Biochemist: The target is a tyrosine specific protein phosphatases domain-containing protein from Nocardioides, with this sequence: MPLCADPWNEVVPGLFQGGHDVLSQSGSACVVGDEFDLVVSLATRPGYGPSEGVEHVVLRLADAAIDPATGARVDEVAGRVADAVGDGRRVLVRCSGGLNRSGLVVASALVRLGSTPDAAIGAVRAARGPWALTNPGFVAHLRA

The starting binder is this nanobody: EVQLVESGGGLVQAGGSLRLSCVASGITNSNTVRAWYRQPPGNERDWVATIIGDFTLYADSVKGRFTVSRDNAKNTLYLQMNSLEPEDTATYYCWDYKYDIWGQGTLVTVSS

In silico complex, binder last:
Amino acid sequence: MPLCADPWNEVVPGLFQGGHDVLSQSGSACVVGDEFDLVVSLATRPGYGPSEGVEHVVLRLADAAIDPATGARVDEVAGRVADAVGDGRRVLVRCSGGLNRSGLVVASALVRLGSTPDAAIGAVRAARGPWALTNPGFVAHLRA
Amino acid sequence: EVQLVESGGGLVQAGGSLRLSCVASGITNSNTVRAWYRQPPGNERDWVATIIGDFTLYADSVKGRFTVSRDNAKNTLYLQMNSLEPEDTATYYCWDYKYDIWGQGTLVTVSS
Repeated sequence: MPLCADPWNEVVPGLFQGGHDVLSQSGSACVVGDEFDLVVSLATRPGYGPSEGVEHVVLRLADAAIDPATGARVDEVAGRVADAVGDGRRVLVRCSGGLNRSGLVVASALVRLGSTPDAAIGAVRAARGPWALTNPGFVAHLRA
Repeated sequence: EVQLVESGGGLVQAGGSLRLSCVASGITNSNTVRAWYRQPPGNERDWVATIIGDFTLYADSVKGRFTVSRDNAKNTLYLQMNSLEPEDTATYYCWDYKYDIWGQGTLVTVSS
């Protein structure tokens, strides 16, 4: 699975998707300070922020098959992301690679904002590239 | 009181154009998430488009034919519908994400 060129990308206004690893630079480019009003981390890395005072939601996910309880937790966090975007806040959703887990939560938030699953998947892939949302269990969750 | 009121529906020939309006009251204009939905006769409500800031996501079935725009001075959201097809026949609804409110709907009928 190739690394992304950018630490994060704006998928729709105010909603960013990112990771901890990037193709062209050391991981320090992915360190988050106060650039965002809300950061959602689906994997954590010590020293990668965000700064104290920034709202930080952690939901550790495996890039693997998704069970109903995990799916419900994803949907709950996606609702918080959608609400924050609807309030005009800047939101980062990140995992390690910035492709599958973060893509699942970002796409779930877009569906909550009214999009179809396929339009949401397309938006994620347009921003993070064709390797985003290749986990078939995540795609199936979005389509359910 | 927060309200959305759609207007601009009517009867139009296939290939024609129509512009729908959604006037909001009691809601601030900027940076809101709004959407257009439609309900074809005897069917469930389908998503058409969502506007987030200055960016719009479109359903595949309407891309290239429909355009959403916003006039903040008039607190109005528009749906410009071009190249209309009989399958576009539906009651069109405006929706505000923050307040989870719908307008009354406006009927669009596209004759073949």

Structural biologist: All the structures and outcomes we discuss are computed predictions, plausible but untested by experiment.

Biochemist: Numbering sequentially along each chain, the first binder mutant has N to Y at position 31, V to T at 33, I to L at 52 and Y to S at 97. What do the original residues touch?

Structural biologist: On the target, N31 grazes G86, V33 rests against L113, and I52 meets V12 and P13. The binder's Y97 lies against A82, D83, R112 and L113, hydrogen bonding to D83. The mutant is a much poorer predicted binder, with no reliable placement on the target. Losing the large ring at 97 may contribute, but the mutations cannot be separated.

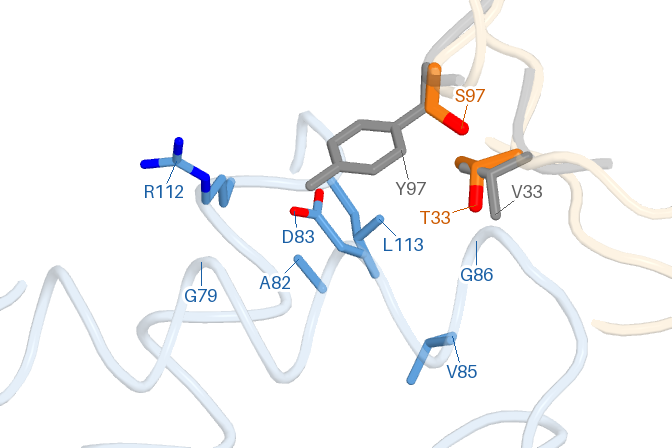
Y to S at position 97 and V to T at 33, overlaid on the earlier pose, with old side chains gray, new ones orange, and target residues including A82, D83 and L113 blue. Dashes in these pictures mark polar contacts in a single prediction; some don't hold up in repeat predictions, and the text doesn't count them.

Biochemist: What about V to Y at position 33, F to I at 55, Y to W at 58 and Y to L at 97?

Structural biologist: V33 and Y97 share the target's helical residue L113, F55 covers its loop residues V12 and P13, and Y58 just reaches its A119. Predicted binding is far weaker than for the starting design, and no dependable pose emerges. Crowding at 33 or the loss of aromatic rings at 55 and 97 could be responsible.

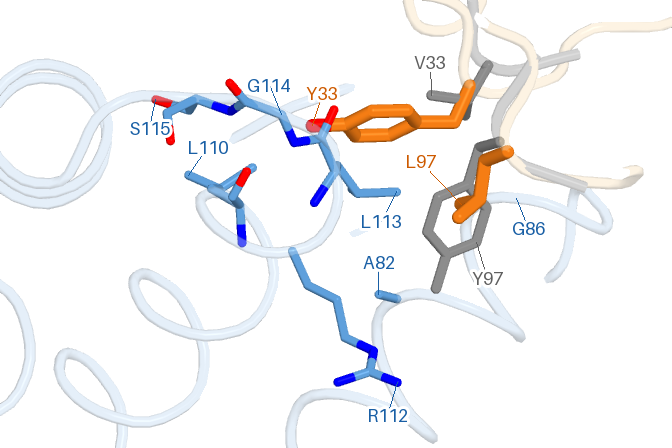
Y to L at position 97 and V to Y at 33, overlaid on the earlier pose near target residues A82, R112 and L113.

Biochemist: And T to V at position 56, alone?

Structural biologist: T56, in CDR2, has no lasting contact with the target. The mutant is predicted to bind much more tightly and becomes the running best. Valine makes no lasting contact either, so the interface does not explain the gain. Replacing a hydroxyl with a methyl might settle the loop carrying the binder's F55 and L57.

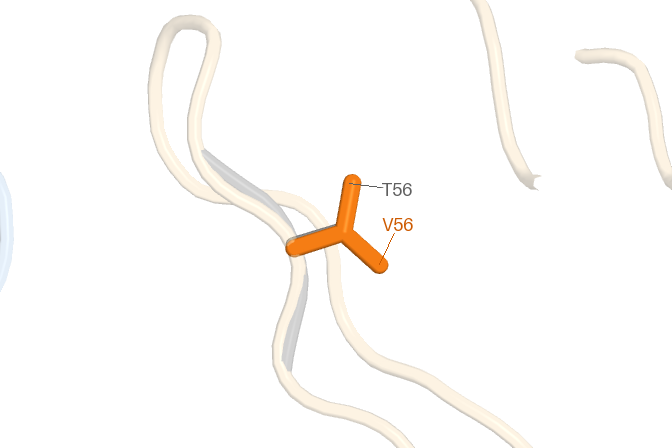
T to V at position 56, with no target residue near enough to show.

Biochemist: Next comes N to S at position 29, V to T at 56, Y to H at 97 and D to N at 100.

Structural biologist: Of these, only Y97 consistently touches the target, at A82, D83, R112 and L113. This is a far poorer predicted binder than the running best, and its placement is uncertain. It undoes the helpful mutation at 56 while shrinking the ring at 97, and either might hurt.

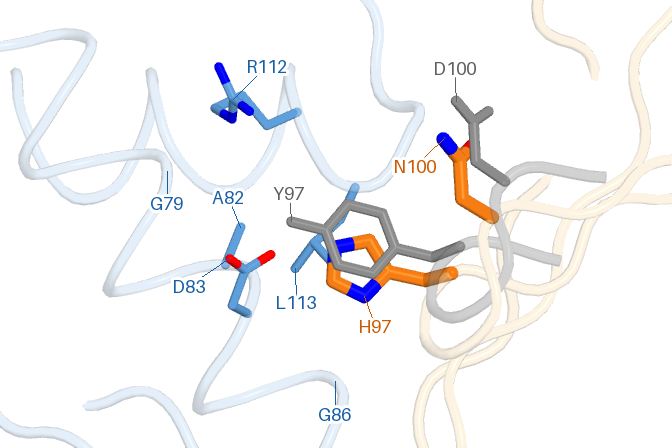
Y to H at position 97 and D to N at 100, with target residues including D83, R112 and L113.

Biochemist: How does T to I at position 32 fare?

Structural biologist: T32, in CDR1, brushes the target's G86. Predicted binding is essentially unchanged, so the running best keeps threonine. Isoleucine does settle against G88 in a target loop, but that contact apparently adds little.

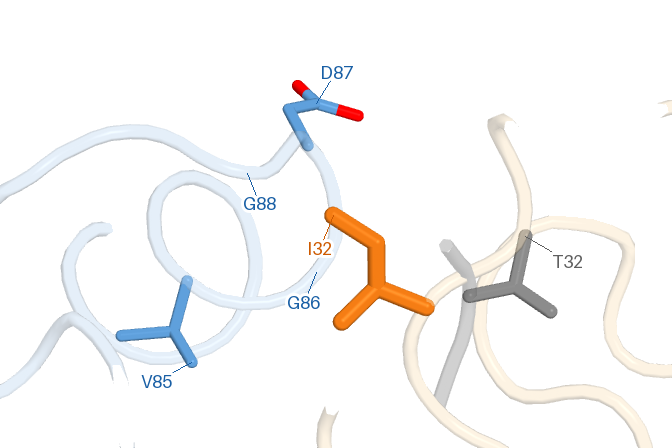
T to I at position 32, beside target residues V85, G86, D87 and G88.

Biochemist: What happens with G to R at position 53?

Structural biologist: G53, in CDR2, has no side chain and no persistent target contact. The mutant is a better predicted binder, and R53 joins V56 in the running best. Arginine lies against the target's P13 and G88 and hydrogen bonds to the backbone of V85 and R89, although the binder's I52 loses contact with P13. A long side chain tipped with hydrogen bond donors probably helps by reaching backbone carbonyls that glycine cannot.

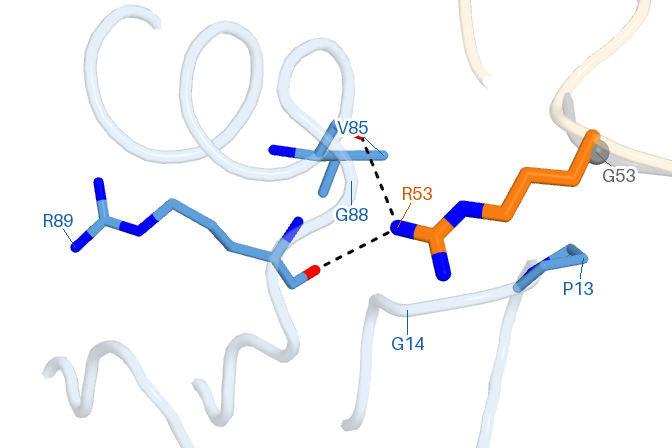
G to R at position 53, with target residues including P13, V85, G88 and R89.

Biochemist: Take V to M at position 33, T to S at 50, F to L at 55 and W to L at 95.

Structural biologist: V33 and W95 press against the target's L113, T50 hydrogen bonds to its backbone, and F55 sits on the target's V12 and P13. The mutant is predicted to bind far more weakly, with no trustworthy pose. Disturbing the partners of L113 together is a plausible cause, though the smaller side chain at 55 may matter too.

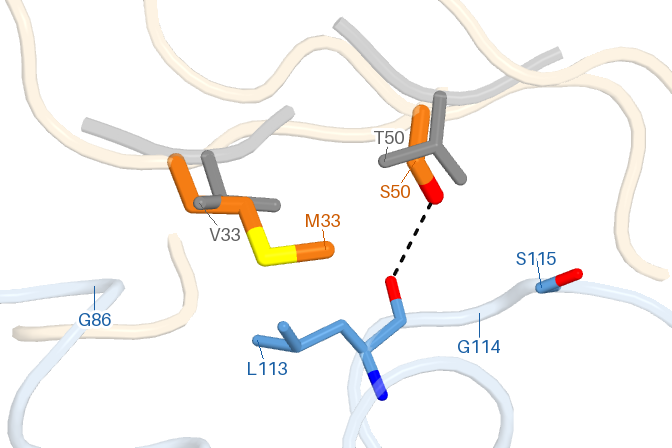
V to M at position 33 and T to S at 50, near target residues G86, L113, G114 and S115.

Biochemist: And F to W at position 55 by itself?

Structural biologist: The phenylalanine ring lies on the target's nonpolar V12 and P13. Tryptophan makes a much poorer predicted binder. It touches the same residues, so the contacts do not explain the drop. Perhaps the bulkier ring fits less comfortably or strains CDR2.

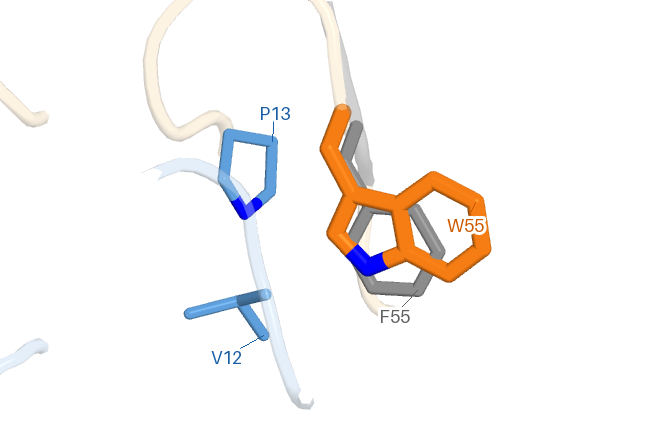
F to W at position 55, beside target residues V12 and P13.

Biochemist: What of T to I at position 50, R to A at 53, F to S at 55 and L to V at 57?

Structural biologist: T50 and R53 hydrogen bond to the target's backbone, F55 covers its V12 and P13, and L57 lightly touches its V12, L110, S115 and A123. Predicted binding is much weaker, and the binder has no convincing placement. Isoleucine and alanine cannot make side-chain hydrogen bonds, and serine offers little nonpolar surface, so several losses may add up.

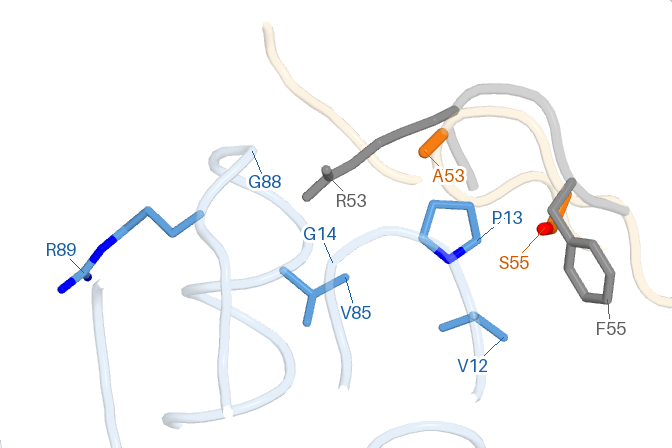
R to A at position 53 and F to S at 55, overlaid on the earlier pose near target residues V12, P13, V85 and R89.

Biochemist: How about N to P at position 31?

Structural biologist: N31 only skims the target's G86. The mutant is predicted to bind about as well as the running best and is not kept. Proline has no regular target contact, which suggests the asparagine's light touch is dispensable.

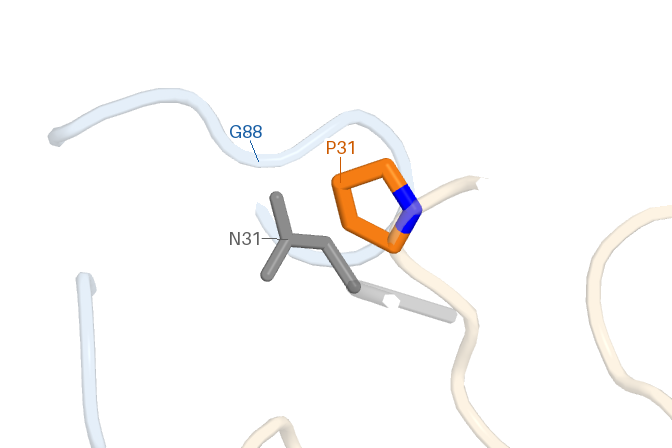
N to P at position 31, with target residue G88.

Biochemist: Suppose N to P at position 31 and T to I at 32 come with R to M at 34 and Y to F at 97.

Structural biologist: N31 and T32 graze the target's G86, and R34 has no stable contact. Y97 now rests on the target's A82, D83 and L113 and hydrogen bonds to D83. This mutant is a better predicted binder, and all four mutations enter the running best.

I32 lies against the target's G86 and D87, while P31 and M34 make no lasting contact. F97 lacks the hydrogen bond but keeps the other contacts and adds G86. Elsewhere in the binder, I52 regains the target's P13 and L57 settles on V12, while R53 loses G88 and its backbone hydrogen bonds. Closer nonpolar packing may outweigh the lost bonds. No single mutation earns the credit, and those at 31 and 32 are each neutral in the earlier single mutants.

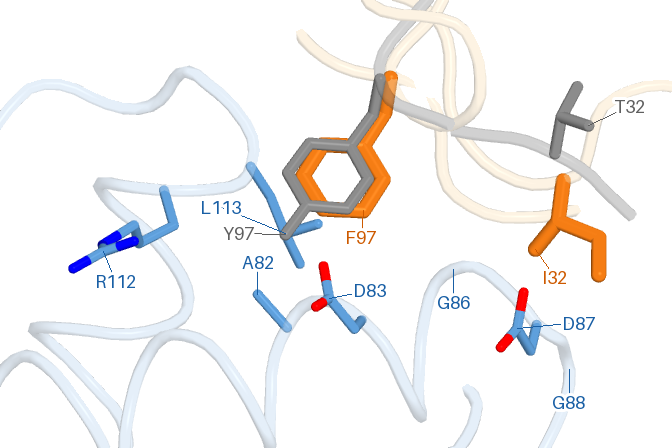
Y to F at position 97 and T to I at 32, with target residues including A82, D83, G86, D87 and L113.

Biochemist: Next is I to M at position 52, F to E at 55, L to V at 57 and W to L at 95.

Structural biologist: I52, F55 and L57 gather around the target's V12, the first two also covering P13, and W95 meets its L113. The mutant is predicted to bind far more weakly, and it sits differently on the target. There M52 touches V12, P13 and V85, E55 keeps only P13, V57 meets E10, V12 and P13, and L95 merely grazes A119. A charge in the nonpolar cluster and a smaller residue at 95 may both undermine the earlier arrangement.

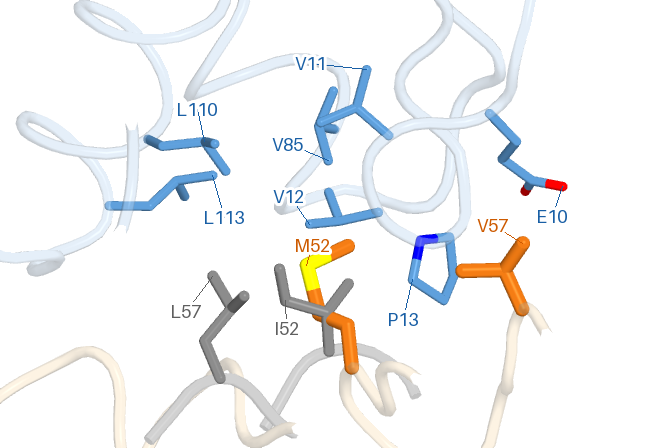
I to M at position 52 and L to V at 57, with target residues including E10, V12, P13 and V85.

Biochemist: What does I to P at position 32 do?

Structural biologist: I32 rests against the target's G86 and D87. Proline gives a poorer predicted binder. It keeps G86 but loses D87, possibly because it has less reach, or because a second proline beside P31 constrains CDR1.

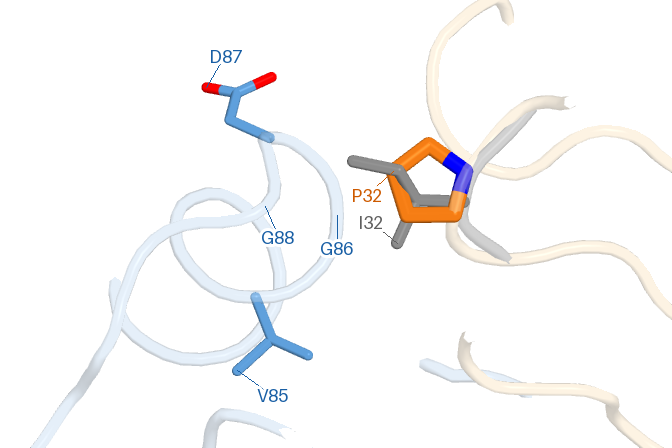
I to P at position 32, beside target residues V85, G86, D87 and G88.

Biochemist: And F to W at position 97?

Structural biologist: F97, in CDR3, spans the target's helical residues A82, D83, G86 and L113. The mutant is predicted to bind much more weakly. Tryptophan keeps those contacts and adds R112, but the binder's I32 loses G86 and its L57 loses V12. The larger ring may nudge the binder out of register elsewhere.

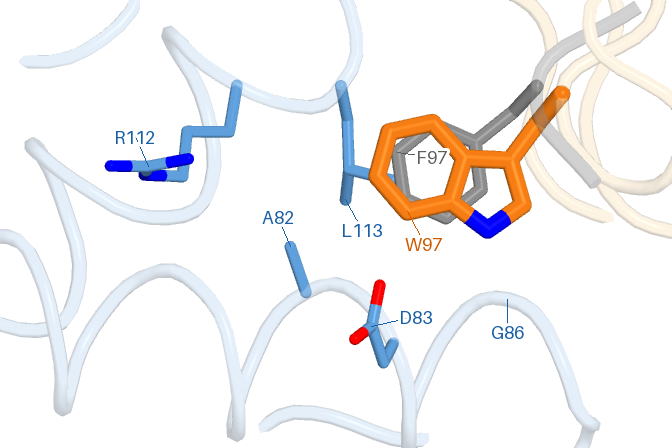
F to W at position 97, among target residues A82, D83, G86, R112 and L113.

Biochemist: How does I to E at position 52 turn out?

Structural biologist: I52 nestles against the target's V12 and P13. Glutamate makes a far poorer predicted binder, with no reliable pose. The likely cost is burying a carboxylate against side chains that offer neither a countercharge nor a hydrogen bond.

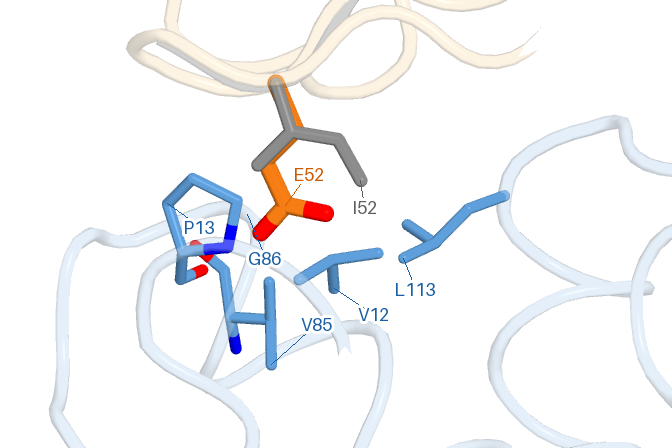
I to E at position 52, overlaid on the earlier pose near target residues V12, P13 and V85.

Biochemist: What about L to V at position 57?

Structural biologist: L57 leans on the target's V12. Predicted binding is much weaker with valine, which scarcely reaches that residue. Both side chains are nonpolar, so the extra length of leucine seems to matter.

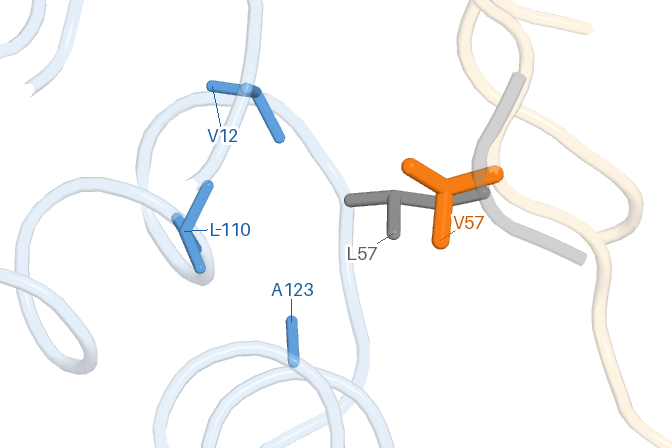
L to V at position 57, with target residues V12, L110 and A123.

Biochemist: Which design is best overall?

Structural biologist: It carries N to P at position 31, T to I at 32, R to M at 34, G to R at 53, T to V at 56 and Y to F at 97. It is a much better predicted binder than the start, with a confidently modelled interface. Its sequence is: EVQLVESGGGLVQAGGSLRLSCVASGITNSPIVMAWYRQPPGNERDWVATIIRDFVLYADSVKGRFTVSRDNAKNTLYLQMNSLEPEDTATYYCWDFKYDIWGQGTLVTVSS

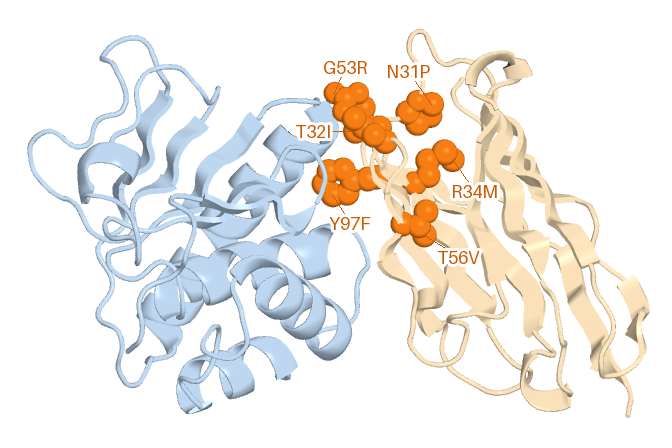
The whole final complex, with the target pale blue, the binder pale orange, and side chains that differ from the start as orange spheres.

Biochemist: So what does this target want from a binder?

Structural biologist: The predictions favor closely sized nonpolar side chains on two patches. The target's V12 and P13 take the binder's I52 and F55, with L57 reaching V12 and R53 resting on P13. On the helical patch, the binder's V33, W95 and F97 surround L113, and F97 extends over A82, D83 and G86. Beside these, the binder's T50 hydrogen bonds to the backbone of L113, and framework residues Y37 and W47 to that of G114, with W47 also covering S115, T116 and A119. No single mutant tests those bonds, or V33 and W95, so their importance is inferred.

The predictions also favor valine over threonine at binder position 56, despite its lack of steady contact, and isoleucine over proline at 32. They disfavor a negative charge at 52, a shorter side chain at 57, and tryptophan in place of phenylalanine at 55 or 97, even where the larger ring touches more of the target.